Antibody Fv variants against a YcfA-like protein

The binder covers a run of strands, one side of a helix and nearby loops on a YcfA-like protein from Cyanobacteriota. The strands mix arginines and polar residues with hydrophobic ones, while the helix presents aromatic rings. All structures and effects on binding here are a prediction model's presumably reasonable guesses, and none is measured.

Target sequence: MTKLTKLVKRFLSEPSELRFSEVYSLLNAFGYQEIRSSGSHHIFRNAQGQNLVVPKTGGKMVKRTYIKQIVYFLELEKWYAEHQDET

Starting Fv: VH: EVQLVQSGAEVKKPGASVKVSCKASGYNFPFFSMHWVRQAPGQGLEWIGYILPLNGGTTYRRKFQGRVTMTADTSTSTVYMELSSLRSEDTAVYYCARNLNIFIEQFSFDYWGQGTLVTVSS VL: DVQVTQSPSSLSASVGDRVTITCRSSQSIIDDFGINLLSWYLHKPGKAPQLLIYEASFRLSGVPDRFSGSGSGTDFTLTISSLQPEDFATYYCQQSYGGVVTFGQGTKVEIK

Folding the sequences together gives this model.
Amino acid sequence: MTKLTKLVKRFLSEPSELRFSEVYSLLNAFGYQEIRSSGSHHIFRNAQGQNLVVPKTGGKMVKRTYIKQIVYFLELEKWYAEHQDET
Amino acid sequence: EVQLVQSGAEVKKPGASVKVSCKASGYNFPFFSMHWVRQAPGQGLEWIGYILPLNGGTTYRRKFQGRVTMTADTSTSTVYMELSSLRSEDTAVYYCARNLNIFIEQFSFDYWGQGTLVTVSS
Amino acid sequence: DVQVTQSPSSLSASVGDRVTITCRSSQSIIDDFGINLLSWYLHKPGKAPQLLIYEASFRLSGVPDRFSGSGSGTDFTLTISSLQPEDFATYYCQQSYGGVVTFGQGTKVEIK
């Protein structure tokens, strides 16, 4: 299981929170780069110029609500099913 | 390929209602707000409001508050706009338009439906 | 609501001309992230509007580089460096500050 596949699996478990660094890494792997932040809110942008906002709590964490939205938006269940043969 | 396909032209009498559909394909439908914009003959573009299909949340321009209802059906990737108590001034081409951005109120419309002509006449 | 006003309302031009259209908002439309919430559209009769420029100066993928946008805060400009036959259309600016959208009244670019 690759590093990315392990990270996707953690998102699919929909934990109460994940480190912002883990969300940052997942979004980067799916083509989103952080371009700006304001307070606890971080804007990521993809190659198509689309913006996505991720709020950070306690200076380090991202809450389950946003983890769930990322799982659904990036279709991580489908992605994981297609990449399960990778080790 | 992102596509927005609207229902056909409508002719209505004053006081009736109209419901226009917009079927989306080629993208992750629930996460992009869908906006409605109209153009009356000889006029500019006028924004009506939007729906976020993810949670059904709507925002309407004050002028239309109480006369417009937007709904979304995620199983068919379709949004609907219903305008009631029609007047001749509501004669226009109605467009659905997708917002470029996700989870943020930065609205720029990168894909549009083909438009639906609604004619309100006595 | 924030209003945007375009100038001129119409203009006549020839193929190859440089065209400049201005858009002025009634207040600053820079959001909390420092982003100008201003877009430019091209609209031809019988067709849907087409997004050209977003965030005042970013060209949408697939839009020719003769289109450029500039400005910040309240004053914005669309420039077409060398007008082509397909560019005769009506152009709209659009703002979305505070989650409320308004369009300019439009600028019609006609063949001279």

Numbering is sequential along each chain, not by an antibody scheme. Binder residues are marked VH or VL, and unmarked residues belong to the target. CDR-H1 lies against the helix at Y72 and F73, CDR-H3 pairs with the strand at N51, CDR-L1 covers the patch from R36 to I43, and CDR-L2 meets R45. Each mutant is made from the best design so far, called the parent, and compared with it.

1. Q: VH F31 rests on Y72 and F73, and VH F32 on Q50 and F73. What do VH F31L and VH F32V do together? A: The mutant scores below the parent and is dropped. It cannot be placed reliably on the target. Smaller aliphatic side chains probably cover the aromatic helix less well, though the two effects cannot be separated.

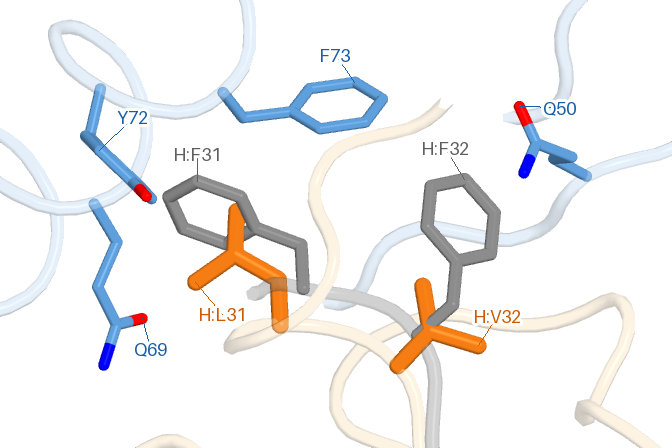
VH F31L and VH F32V beside Q50, Q69, Y72 and F73, with old side chains gray, new ones orange and target residues blue. In every panel, a dashed line is a polar contact in that particular model; a bond that most other predictions lack is treated as absent in the text.

2. Q: VH I102 forms a backbone hydrogen bond with N51 and touches L52 and F73. VL F33 lies across R36, S37, S38, H41 and I43, its backbone bonded to R36. How does VH I102N with VL F33H fare? A: It scores far below the parent, which stays. No dependable binding geometry emerges. Both substitutions put polar groups where hydrophobic ones pack, so either could be responsible.

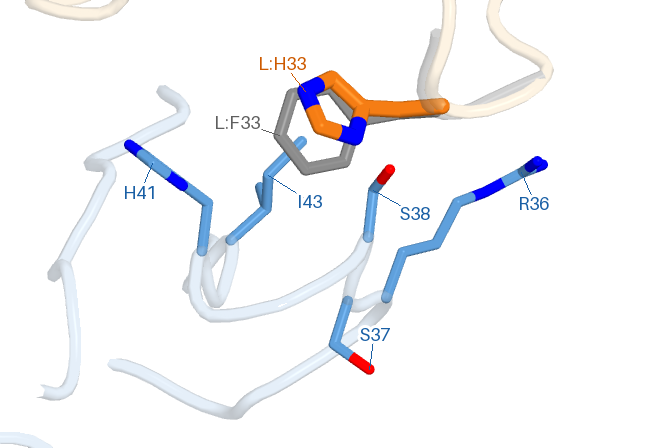
VL F33H, overlaid on the parent's pose, with R36, S37, S38, H41 and I43.

3. Q: What does VH I102V alone do, shortening the isoleucine that touches L52 and F73? A: It scores about level with the parent and is not adopted. Valine keeps the backbone bond to N51 and the contact with F73 but no longer reaches L52. That reach seems to matter little in this parent.

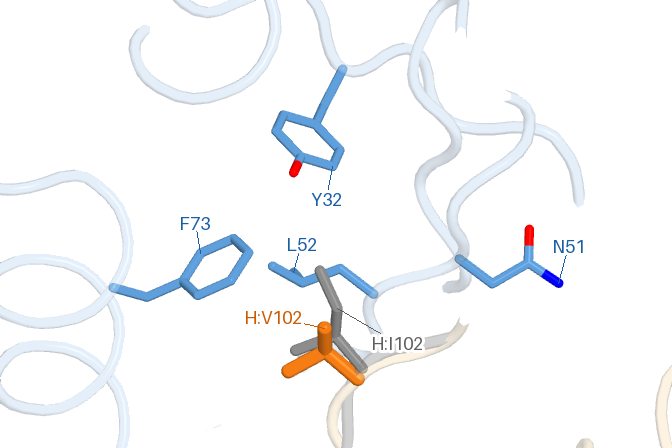
VH I102V with Y32, N51, L52 and F73.

4. Q: VL F58, in CDR-L2, only grazes R45. What follows from VL F58L? A: The substitution is expected to help, and the mutant becomes the parent. Leucine also just brushes R45, but the framework residue VL Y54 gains a hydrogen bond to the backbone of G49. Removing the ring may let this edge of VL settle against the target.

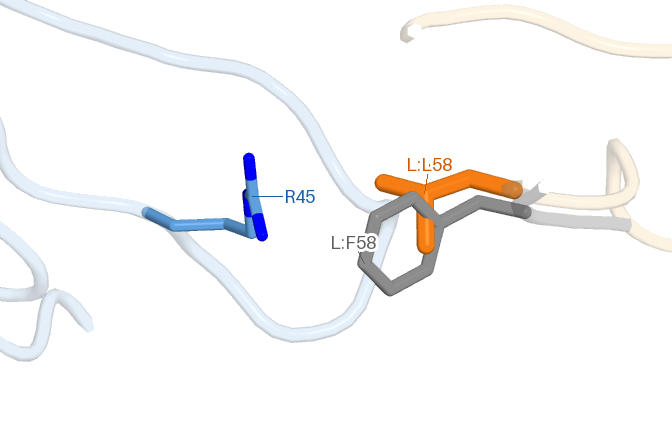
VL F58L next to R45.

5. Q: VH Q106 and VL E55 both hydrogen-bond to N51, and VL E55 forms a salt bridge with R45. What happens with VH Q106N plus VL E55Q? A: The pair is expected to hurt greatly and is discarded. The modelled complex is too uncertain to show new contacts. Shortening one side chain and neutralizing the other plausibly disrupts a polar network that depends on reach and charge.

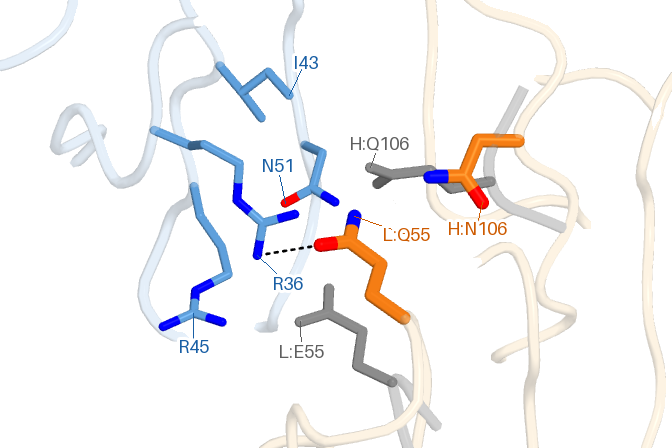
VL E55Q and VH Q106N with R36, I43, R45 and N51.

6. Q: VH F103, in CDR-H3, sits against L52 and Q69. How does VH F103M compare? A: It scores above the parent and is carried forward. Methionine touches L52 and Q69 only lightly here, while neighboring VH I102 adds contacts with Y32 and Q50. A flexible side chain may give that isoleucine room to seat more fully.

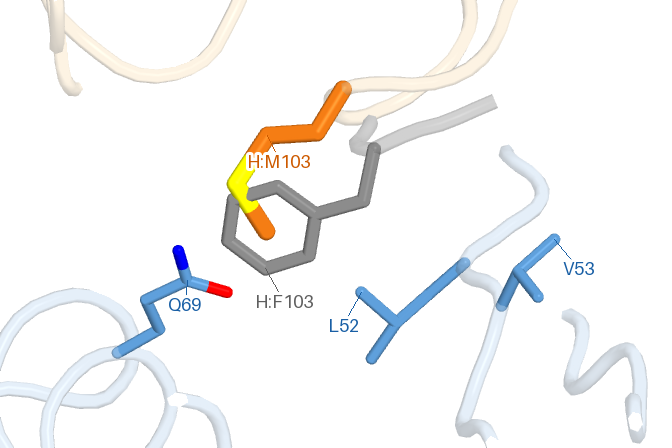
VH F103M with L52, V53 and Q69.

7. Q: VL E55 pairs with R45 and bonds to N51. What is the effect of VL E55T? A: The mutant scores below the parent, so glutamate stays. Threonine makes no lasting contact with the target, presumably because it is too short to reach N51 and has no charge to attract R45.

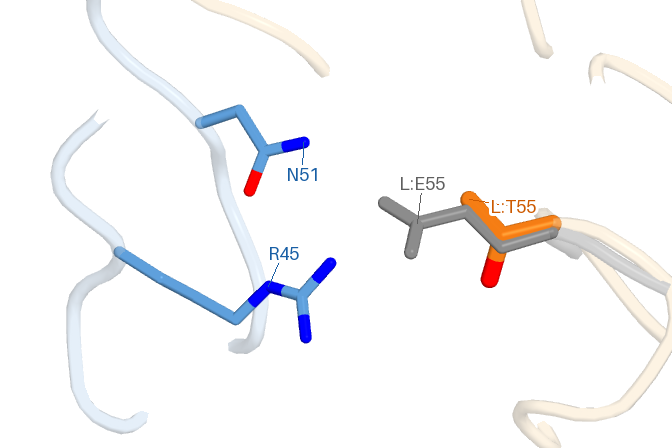
VL E55T with R45 and N51.

8. Q: The ring of VL F33 spreads over R36, S37, S38, H41 and I43. What does VL F33S do? A: It is expected to hurt severely and is not kept. The Fv has no trustworthy placement on the target. This single substitution shows that the position matters in its own right, probably because serine cannot replace the ring's broad packing surface.

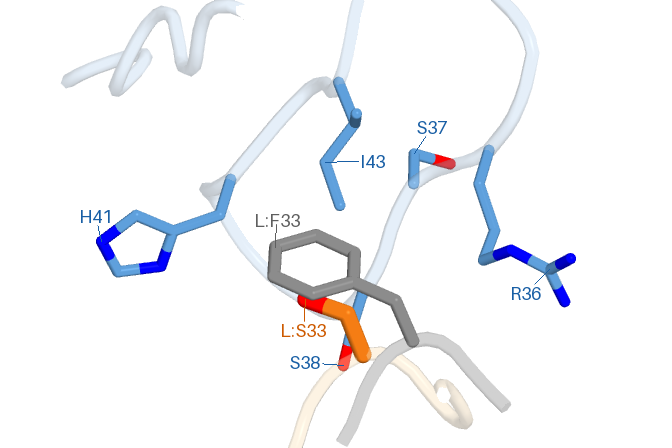
VL F33S with R36, S37, S38, H41 and I43.

9. Q: VH I102 now touches Y32, Q50, L52 and F73, whereas VL L60 has no stable target contact. What comes of VH I102V with VL L60A? A: This mutant scores below the parent and is set aside. Valine retains the N51 backbone bond, L52 and F73 but misses Y32 and Q50, and the alanine stays out of contact. Valine may cost more than in mutant 3 because isoleucine now has more to lose, although VL L60A could also contribute.

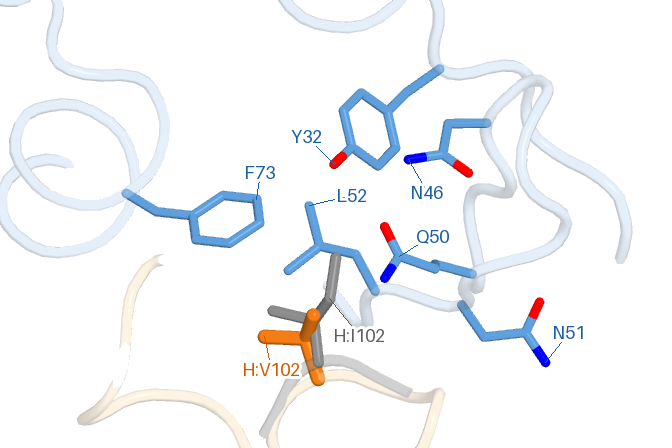
VH I102V with Y32, N46, Q50, N51, L52 and F73.

10. Q: VL I35, in CDR-L1, leans on R36, and VL V100, in CDR-L3, makes no consistent target contact. How do VL I35L and VL V100R fare together? A: They score above the parent, and both are carried forward. Leucine still leans on R36, the new arginine finds no steady partner on the target, and VL F33 extends its packing to V53. A subtle shift of CDR-L1 could explain the gain, but neither substitution can be credited alone.

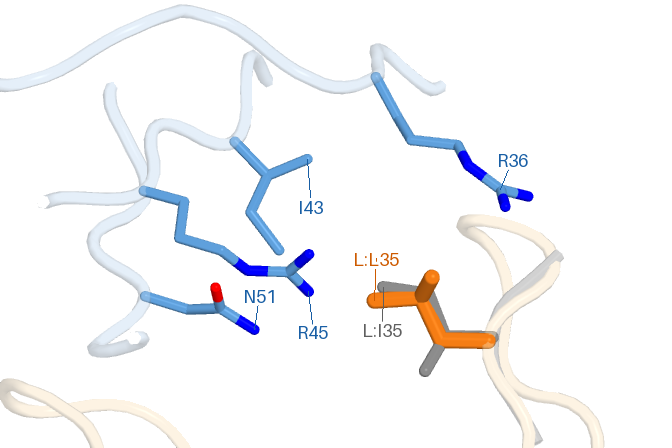
VL I35L with R36, I43, R45 and N51.

11. Q: VH Q106 hydrogen-bonds to N51, and VL L35 lies against R36. What about VH Q106M with VL L35D? A: The mutant scores far below the parent and is dropped. Aspartate stays against R36 and forms a salt bridge with it, VL E55 also pairs with R36, and VH N101 gains a hydrogen bond to N51. However, methionine scarcely reaches N51, VL G34 loses its backbone bond to R36, VL F33 leaves V53, and VH F32 leaves Q50. The new charge pairs apparently cannot repay these losses, and either substitution may be the cause.

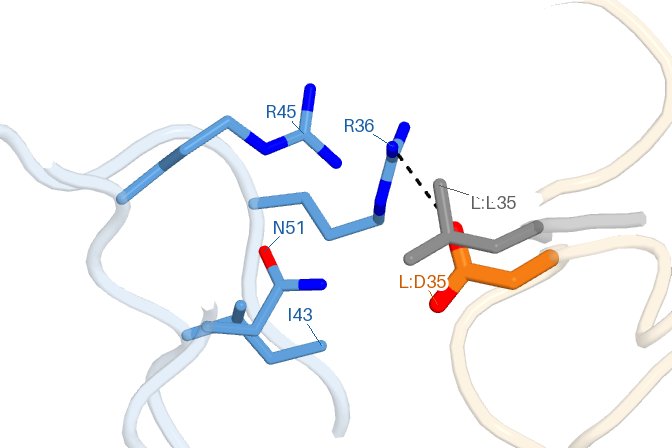
VL L35D with R36, I43, R45 and N51.

12. Q: VH F32 contacts Q50 and F73, while VL L58 brushes R45. What do VH F32I and VL L58I bring? A: Together they are expected to hurt, and the parent stands. VH I32 loses F73 and only skims Q50. VL I58 still brushes R45, but VL Y54 loses its hydrogen bond and packing with G49, which VH L100 now touches. Both the missing ring and the branching close to the CDR-L2 backbone are plausible causes.

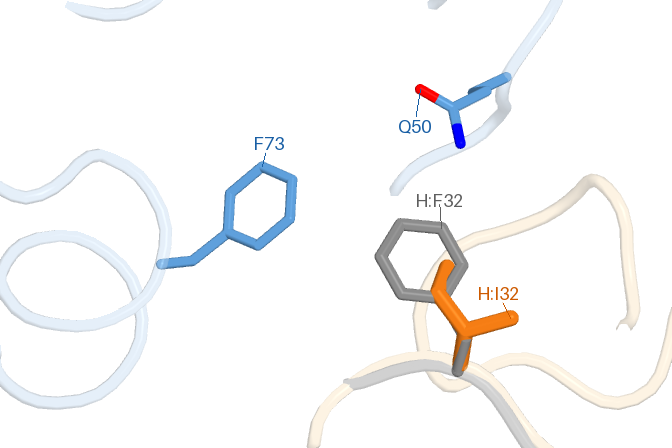
VH F32I with Q50 and F73.

13. Q: VL F33 now covers V53 as well as R36, S37, S38, H41 and I43. How does VL F33W compare? A: It scores below the parent, so phenylalanine remains. Tryptophan keeps most of the patch and adds a hydrogen bond to the H41 backbone, while VH I104 gains I43. Yet the ring loses V53, VH F32 loses Q50, and VL G34 no longer bonds to R36. The extra bulk seems to disturb the surrounding fit.

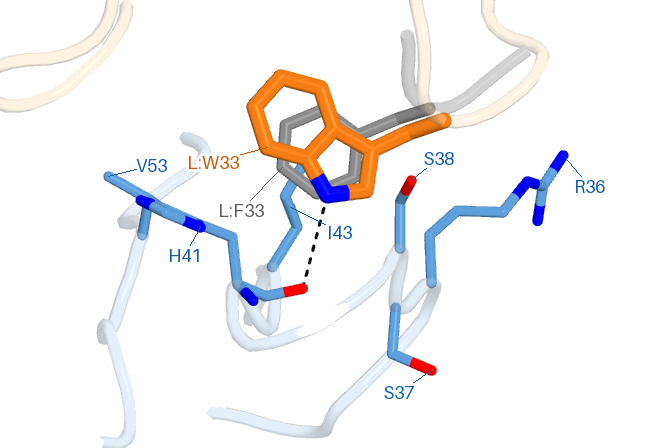
VL F33W with R36, S37, S38, H41, I43 and V53.

14. Q: VL D32 bonds through its backbone to S38, and VL E55 engages R45 and N51. What results from VL D32S with VL E55T? A: The combination scores far below the parent and is rejected. Serine preserves the S38 bond, threonine again lacks a stable contact, and VH I104 comes away from N51. The drop is larger than in mutant 7, which could reflect VL D32S or the changed parent; the contacts do not settle it.

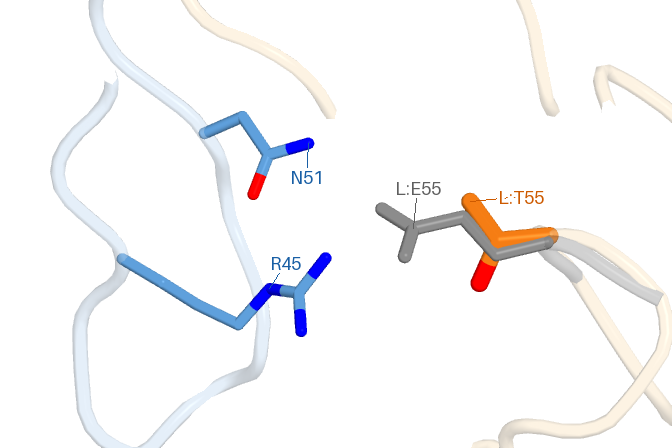
VL E55T beside R45 and N51.

15. Q: VH F31 lies on Q69, Y72 and F73 of the helix. What does VH F31W do? A: It is expected to hurt a great deal and is not adopted. Tryptophan touches the same residues and VH I104 gains I43, but VH F32 loses Q50, and VH I102 loses Y32 and Q50. The larger ring may keep its own place by displacing its neighbors.

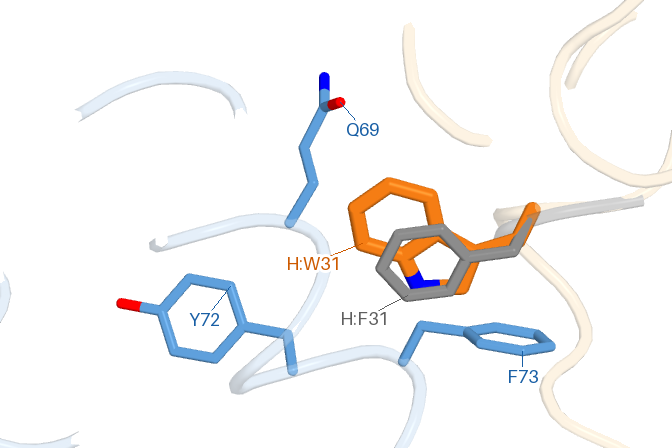
VH F31W with Q69, Y72 and F73.

The best design overall is mutant 10, which carries VH F103M, VL I35L, VL F58L and VL V100R. It scores far above the starting Fv, and its interface is predicted with confidence.

Final Fv: VH: EVQLVQSGAEVKKPGASVKVSCKASGYNFPFFSMHWVRQAPGQGLEWIGYILPLNGGTTYRRKFQGRVTMTADTSTSTVYMELSSLRSEDTAVYYCARNLNIMIEQFSFDYWGQGTLVTVSS VL: DVQVTQSPSSLSASVGDRVTITCRSSQSIIDDFGLNLLSWYLHKPGKAPQLLIYEASLRLSGVPDRFSGSGSGTDFTLTISSLQPEDFATYYCQQSYGGRVTFGQGTKVEIK

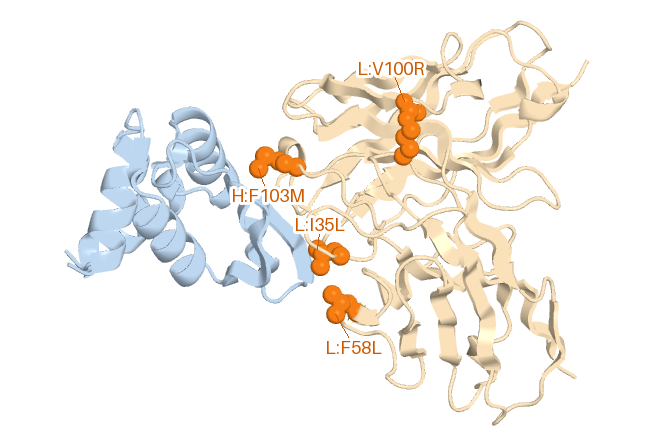
The whole final complex, with the target pale blue, the binder pale orange and side chains that differ from the start as orange spheres.

Against this target, the predictions favor phenylalanine on both sides of the site: VL F33 on the strands, and VH F31 and VH F32 at the helix. Between them they favor isoleucine at VH 102, pairing its backbone with N51 and reaching Y32, Q50, L52 and F73. The polar center appears to need a long acidic side chain at VL 55 for R45 and N51. It probably also needs glutamine at VH 106, though that position is only changed alongside others.

Beside these anchors, the predictions prefer methionine at VH 103 and leucine at VL 58 to phenylalanine, and they favor VL L35 and VL R100 as a pair. They disfavor tryptophan at VH 31 or VL 33, a small polar residue at VL 33, and threonine at VL 55. An added salt bridge or hydrogen bond is not expected to help here when it comes at the expense of the surrounding fit.